The target is an HD/PDEase domain-containing protein from Actinomycetota.

Target sequence: MTSSLWPNGEFDLPRIPAGWFLRPDGIDASHSIHGIGHALRVYLHADAIAANLELPPWQREAVRLAAMWHDIGRTDEEVDYYHGAKSAGKVVGMGLHNGLDPMVLETALYAVTHHSGSEPLGEQGSVRTPDPIATLAVFRVLKDADALDRVRLGDLDDRYLRLAPSRARVDVAYELLRQIR

Starting minibinder sequence: MKEVDPDKFFEAIKEQYKLMLKYIEENDPSPEEIIKQIKDFIKDTVFPLFEGFLNEAYADDEEDERNAI

In silico complex, binder last:
């Protein structure tokens, strides 16, 4: 049985460099509401949900990368329908994509790109990818993991959680917010 | 489909292009490597920004705004 962050567990948290959150105007957003803390909590949700769904290792890798990357392209904390695409572009623009398995990369970037949009649009586009089943699975895990961390905004609403493992994590979402800044 | 603000799209393009230029300048690449980075920019940055266009054009309720924050 793999221990979680809570309460007796210890596991390797990813290192997320603050430099990924440097905005074009020079603002360091690594401590913002869309910064490192948010990325880490989404990472933990996404990996746990993917594990519960028994996703293959390469899809778990894709969802972990997507979680870490999904907001790095934000330029403010406001409504921004482009921020998923901007984050995917920043991954490539900073060379973070180099050396990765192409299917892992494509699947992660698809999820990042579409996470700031509607679920129907993301689902529709997944059919045109090389592996539609994997793409849809990773996309939906990221969307739910991101939605779980809305506890930091005070408006988590489990009606917007689509996956059963995600809905089972509402109490965990509050605990992760307490434990991770 | 609702009206989309074209300045948002072009501003995103501009900012991503600056990131690509900075990466090229910092890594001192060969001409072949520059061509590859430009192709990656088109494939993995410019095309995805049209998804942002679609997200804005078809946004129609509270859930869509929640997704964008």
């Amino acid at each position: 049985m793999t221990s979680s962050l809570w309460p007796n567990g210890e596991f390797d948290l990813p290192r997320i460099p603050a430099g990924w959150f440097l905005r074009p105007d020079g603002i360091d957003a690594s401590h913002s509401i869309h910064g490192i803390g948010h990325a880490l909590r989404v990472y933990l949700h996404a990996d746990a949900i993917a594990a519960n769904l028994e996703l293959p290792p390469w899809q778990r890798e894709a969802v972990r990368l997507a979680a870490m990357w999904h907001d790095i392209g934000r330029t403010d904390e406001e409504v921004d329908y482009y921020h998923g695409a901007k984050s995917a572009g920043k991954v490539v623009g900073m060379g973070l994509h180099n050396g990765l398995d192409p299917m892992v990369l494509e699947t992660a970037l698809y999820a990042v790109t579409h996470h700031s949009g509607s679920e129907p649009l993301g689902e529709q586009g997944s059919v045109r990818t090389p592996d539609p089943i994997a793409t849809l699975a990773v996309f939906r895990v990221l969307k739910d993991a991101d939605a779980l961390d809305r506890v930091r905004l005070g408006d988590l609403d489990d009606r917007y959680l689509r996956l059963a493992p995600s809905r089972a994590r509402v109490d965990v979402a509050y605990e992760l917010l307490r434990q991770i800044r | 489909m609702k009206e989309v603000d074209p300045d948002k799209f072009f501003e995103a393009i501009k900012e991503q292009y600056k990131l690509m230029l900075k990466y090229i300048e910092e890594n001192d690449p060969s001409p072949e490597e520059i061509i590859k980075q430009i192709k990656d920019f088109i494939k993995d940055t410019v095309f995805p920004l049209f998804e942002g266009f679609l997200n804005e054009a078809y946004a129609d309720d509270e859930e869509d705004e929640r997704n964008a924050i």

Every structure and every effect on binding described here is a computed prediction, with no laboratory test behind it.

If Glu15 to Arg and Glu56 to Trp were made in the binder, binding would probably be severely compromised. In the starting design, Glu15 in helix 1 rests against the target's Pro24, and Glu56 in helix 2 against its Tyr81. The edited binder cannot be placed reliably on the target, so there are no new contacts to interpret and neither edit can be singled out. The starting design remains the parent sequence, on which the next step builds.

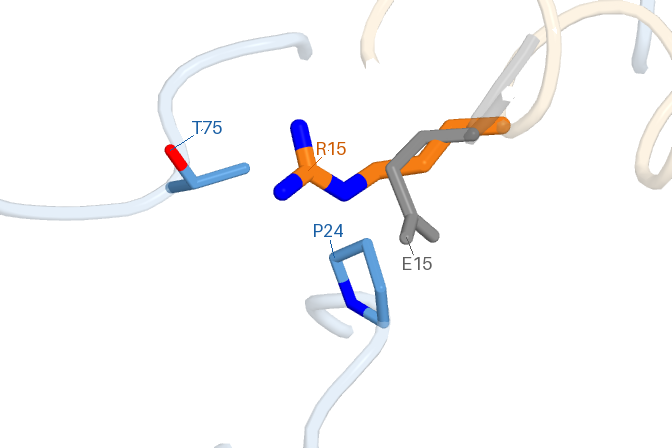
Binder Glu15 to Arg near target Pro24 and Thr75, with the old side chain gray, the new one orange and the target's residues blue. In every panel, a dashed line is a polar contact in that particular model; the text counts only contacts that most of the models share.

Pro48 to Gly is worth a look, because it is predicted to improve binding. The proline sits within helix 2 and leans on the target's Thr113, whereas glycine only grazes that residue and Ala85. Added contact therefore cannot explain the gain. Proline lacks the amide hydrogen that a regular helix needs, so removing it may let helix 2 settle more comfortably. Gly48 goes into the parent sequence.

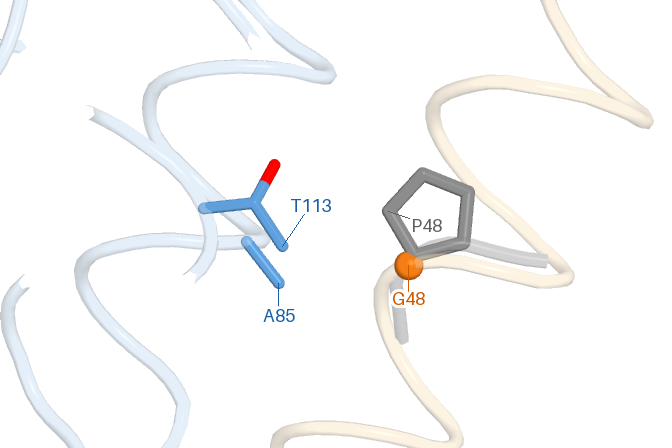
Binder Pro48 to Gly, with target Ala85 and Thr113.

Leu19 to Met with Asp64 to Val appears highly detrimental to predicted binding. In helix 1, Leu19 lies across the target's Lys90 and Gly93, and methionine keeps only Lys90. In helix 3, valine settles against the target's Tyr81 and Ser118, which Asp64 hardly reaches. Meanwhile, hydrogen bonds disappear between binder Gln16 and the target's Lys90 backbone, and between binder Asn67 and target Lys143. These losses may outweigh the new packing, and neither edit is kept.

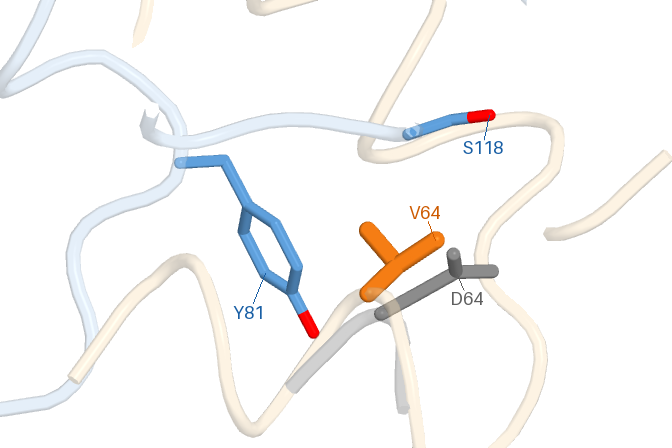
Binder Asp64 to Val, with target Tyr81 and Ser118.

Once Phe41 to Leu and Glu63 to Met are in the sequence, affinity is expected to be lower. Locally, both look reasonable. Leu41 in helix 2 meets the target's Gly89 and Val92, where phenylalanine only brushes Val92. Met63 in helix 3 stays on the target's Tyr160 and removes a negative charge beside its Glu119. However, binder Gln16 loses its packing on target Gly89 and its hydrogen bonds to the Lys86 and Lys90 backbone, which may be the greater cost. The parent sequence stands.

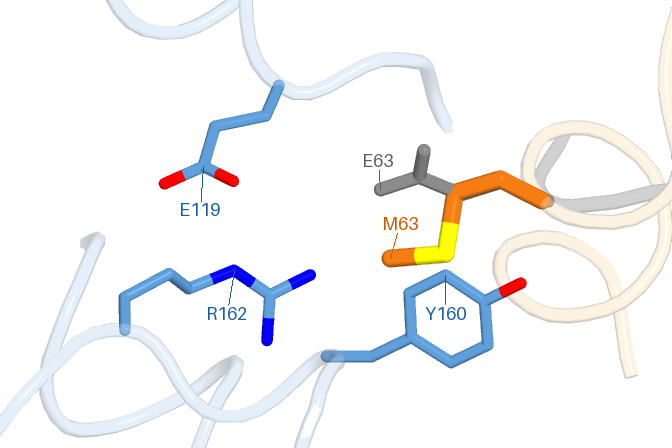
Binder Glu63 to Met, with target Glu119, Tyr160 and Arg162.

The binder with Glu15 to Tyr and Leu49 to Trp is predicted to underperform the parent sequence. Tyr15 keeps the contact with target Pro24 and adds a hydrogen bond to the Leu22 backbone. In helix 2, Leu49 touches the target's Tyr82 and Ala85, but tryptophan keeps only Tyr82, perhaps because it is too bulky to sit as close. Binder Asn67 also gives up its hydrogen bonds to target Gly117 and Lys143. Both edits are dropped.

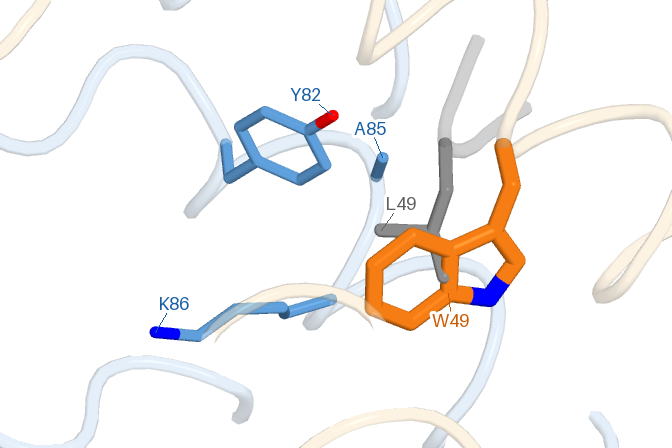
Binder Leu49 to Trp, with target Tyr82, Ala85 and Lys86.

In terms of modelled binding, Leu54 to Val with Glu63 to Arg makes the binder inferior to the parent sequence. Position 54 in helix 2 only skims the target's Leu121 with either side chain. Arg63 stays on target Tyr160 and turns the repulsion with Glu119 into a salt bridge, but it brings a positive charge close to Arg162. With both signs present on this patch of the target, reversing the charge probably trades one conflict for another. Neither edit carries forward.

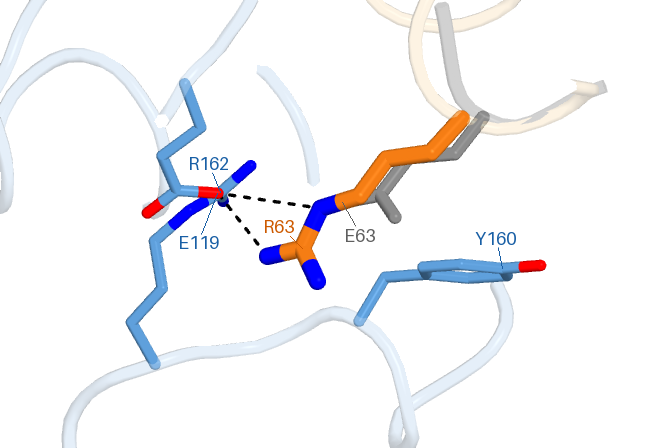
Binder Glu63 to Arg, with target Glu119, Tyr160 and Arg162.

If Asp44 to Val and Asn55 to Ser were made, both in helix 2, predicted binding would be greatly improved. Asp44 holds a carboxylate against the target's Val92 and Leu109, a poor setting for a charge. Valine offers that patch a nonpolar surface and also reaches Ala88. Ser55 retains the asparagine's contacts with target Tyr81 and Gly117, and now nestles against Ser118 and hydrogen bonds to its backbone. Either edit could account for much of the gain, and both join the parent sequence.

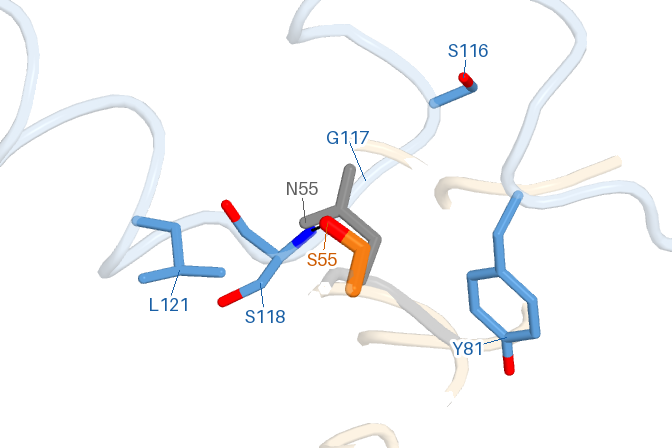
Binder Asn55 to Ser, with target Tyr81, Gly117 and Ser118.

Gly52 to Ala is worth a look, because it leaves predicted binding about where it is. This helix 2 glycine scarcely touches the target's Tyr81 and Tyr82, and the added methyl group makes proper contact with Tyr82. In exchange, binder Ser55 slips off target Tyr81 and binder Tyr23 off target Gly93, so the changes may simply cancel. The parent sequence keeps Gly52.

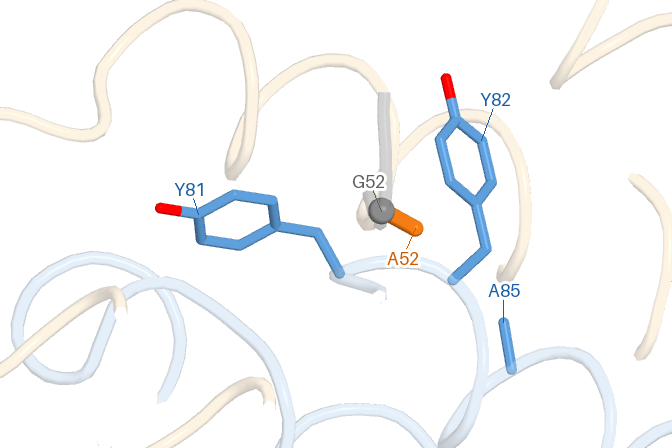
Binder Gly52 to Ala, with target Tyr81, Tyr82 and Ala85.

Gly48 to Ile appears largely inconsequential for computed binding. Isoleucine fills the space against the target's Ala85, Ala88, Leu109 and Thr113, where glycine makes almost no contact, yet the extra packing brings no clear benefit. Since a tiny residue and a bulky one do about equally well, the earlier gain here probably comes from losing proline. Gly48 stays.

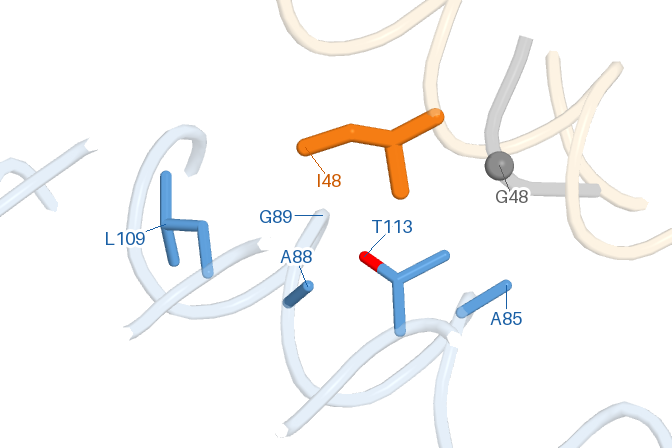
Binder Gly48 to Ile, with target Ala85, Ala88, Leu109 and Thr113.

Once Asp40 to Pro and Ser55 to Ala are in the sequence, affinity is expected to be much lower. Asp40 touches the target's Val92 and hydrogen bonds to its His97, while proline makes no lasting contact and may distort helix 2. Ala55 preserves the serine's packing but has no hydroxyl to offer the target's Ser118 backbone. Binder Gln16 also loses its hold on the target's main chain. Any of these could contribute, and the edits are discarded.

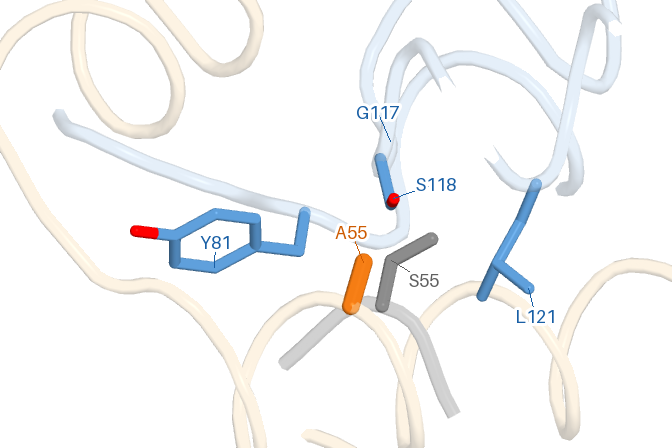
Binder Ser55 to Ala, with target Tyr81, Gly117 and Ser118.

The binder with Glu15 to Ser, Asp40 to Pro, Arg66 to Glu and Ala68 to Arg is predicted to fall far short of the parent sequence. Position 15 stays marginal, and Pro40 touches target Val92 but lacks the bond to His97. In helix 3, Arg66 forms a salt bridge with the target's Asp155 and bonds to its backbone. Glutamate pairs with target Arg162 instead, close to the like charge of Glu119.

Ala68 lies against the target's Tyr81, with its backbone bonded to Asp80 and His83. Arginine abandons these for target Val79 and a salt bridge with Asp155, near the positive Arg150. The whole binder shifts, which suggests that new salt bridges cannot replace the original close fit. None of the edits is retained.

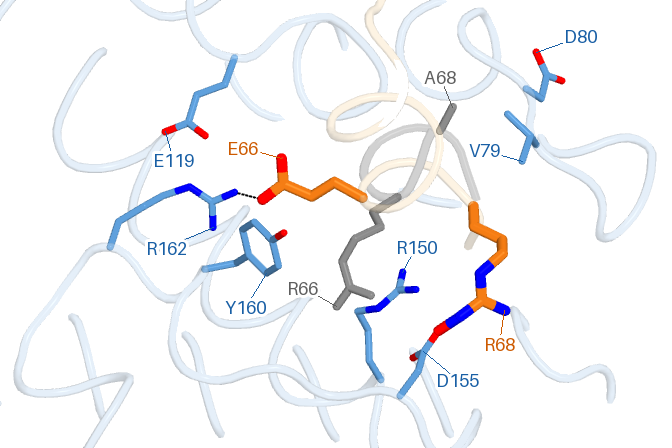
Binder Arg66 to Glu and Ala68 to Arg, with target Asp80, Glu119, Arg150, Asp155 and Arg162.

For predicted binding, Gln16 to Ser with Ile69 to Ser leaves the binder inferior to the parent sequence. Gln16 reaches from helix 1 across the target's Gly89 and bonds to the backbone of Lys86 and Lys90. Serine seems too short for this and has no stable contact. At the binder's C terminus, Ser69 keeps the main-chain bond to target Arg74 and exchanges packing on Val79 for a hydrogen bond to Arg150. Losing the glutamine is a plausible cause, though it is not tested alone. The parent sequence is unchanged.

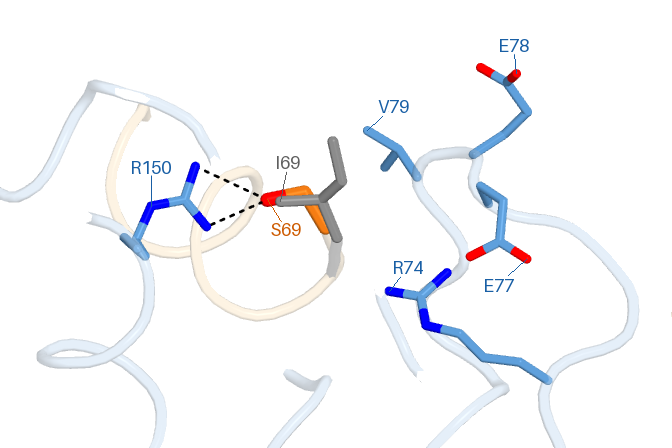
Binder Ile69 to Ser, with target Arg74, Val79 and Arg150.

If Val44 to Phe, Leu49 to Tyr, Glu56 to Ile and Glu65 to Trp were made, binding would probably be badly compromised. Phe44 stays on the target's Val92 and Leu109 but leaves Ala88 for Leu105 and Glu106. Tyr49 keeps target Ala85 while trading Tyr82 for Lys86. Ile56 adds target Tyr82 to Tyr81, and Trp65 in helix 3 firms up a faint contact with target Val79. The local contacts do not explain so large a fall, although the extra bulk may disturb the seating of helix 2. All are set aside.

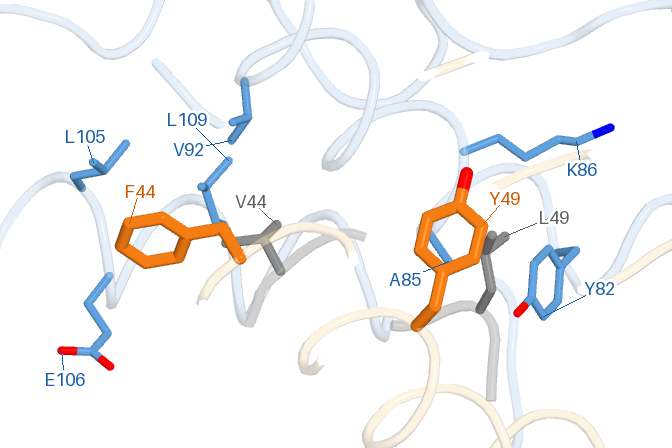
Binder Val44 to Phe and Leu49 to Tyr, with target Tyr82, Ala85, Lys86, Val92 and Leu109.

Thr45 to His with Ser55 to Asn is worth a look, because it is predicted to impair binding sharply. Thr45 in helix 2 sits over the target's Gly89, where a histidine ring may not fit, and His45 finds no steady partner. Asn55 still bonds to the target's Ser118 backbone and touches Gly117, but no longer packs against Tyr81 or Ser118. That hydrogen bond is thus not unique to serine, and it is not enough to rescue this pair. The parent sequence keeps Thr45 and Ser55.

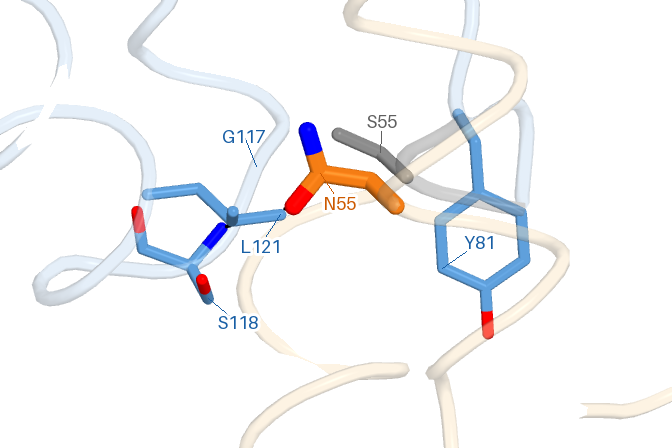
Binder Ser55 to Asn, with target Tyr81, Gly117 and Ser118.

Glu56 to Asp with Glu63 to Gln appears beneficial to predicted binding. The shorter Asp56 touches the target's Tyr82 as well as Tyr81. Gln63 stays on target Tyr160, replaces the salt bridge to Arg162 with a hydrogen bond, and lies against Glu119 without repulsion. A neutral polar group may suit this mixed-charge patch better than glutamate, arginine or the nonpolar methionine, though each substitution here comes with a second edit. Both edits enter the parent sequence.

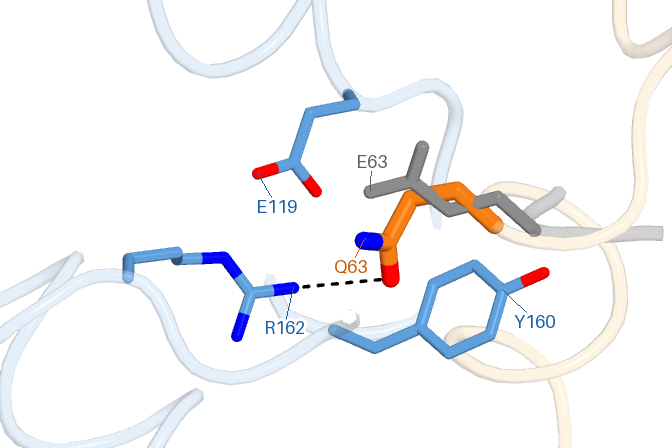
Binder Glu63 to Gln, with target Glu119, Tyr160 and Arg162.

Once Lys2 to Arg, Ile13 to Leu, Leu19 to Ile and Pro29 to Leu are in the sequence, affinity is expected to be higher. In the N-terminal loop, Arg2 hydrogen bonds to the target's Tyr81, which lysine only grazes. Ile19 keeps target Lys90 and moves from Met94 to Gly93. Position 13 in helix 1 and position 29 in a loop have no persistent target contact before or after, so any effect of theirs is probably indirect. The credit cannot be divided, and all are kept.

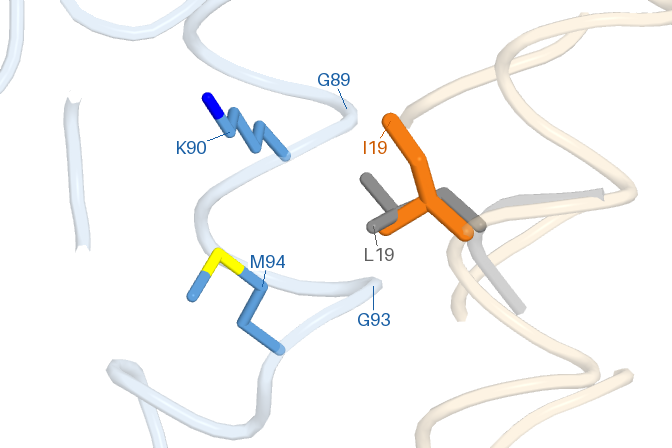
Binder Leu19 to Ile, with target Lys90, Gly93 and Met94.

This gives the best design of the run, with a confidently modelled interface and predicted binding far better than at the start.

Final sequence: MREVDPDKFFEALKEQYKIMLKYIEENDLSPEEIIKQIKDFIKVTVFGLFEGFLSDAYADDEQDERNAI

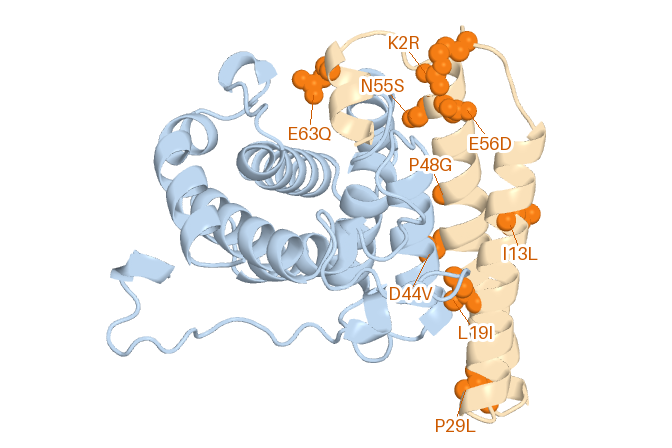
The whole final complex, with the target pale blue, the binder pale orange and side chains that differ from the start as orange spheres.

Along the target helix that carries Lys86 to Gly93, the predictions favor a binder with a polar side chain long enough to reach the backbone, as Gln16 does. Every step that loses one of its hydrogen bonds fares worse. Ile19 and Tyr23 supply packing beside it. In binder helix 2, they favor modest side chains: nonpolar Val44 on the target's Ala88, Val92 and Leu109, Thr45 over its Gly89, and Leu49 on its Ala85. Binder position 48 accepts glycine or isoleucine. Small polar Ser55 suits the target's Ser118 loop, and short Asp56 its Tyr81 and Tyr82.

At the binder's C-terminal end, the predictions favor neutral Gln63 between the target's Glu119 and Arg162, positive Arg66 facing its Asp155, and a small Ala68, with the backbone of residues 68 and 69 free to bond to the target. They disfavor designs with proline within helix 2, large rings at binder positions 44, 45 or 49, or reversed charges at 63 or 66. Most of these preferences rest on edits made together, so they are firmer for the combinations than for any single residue.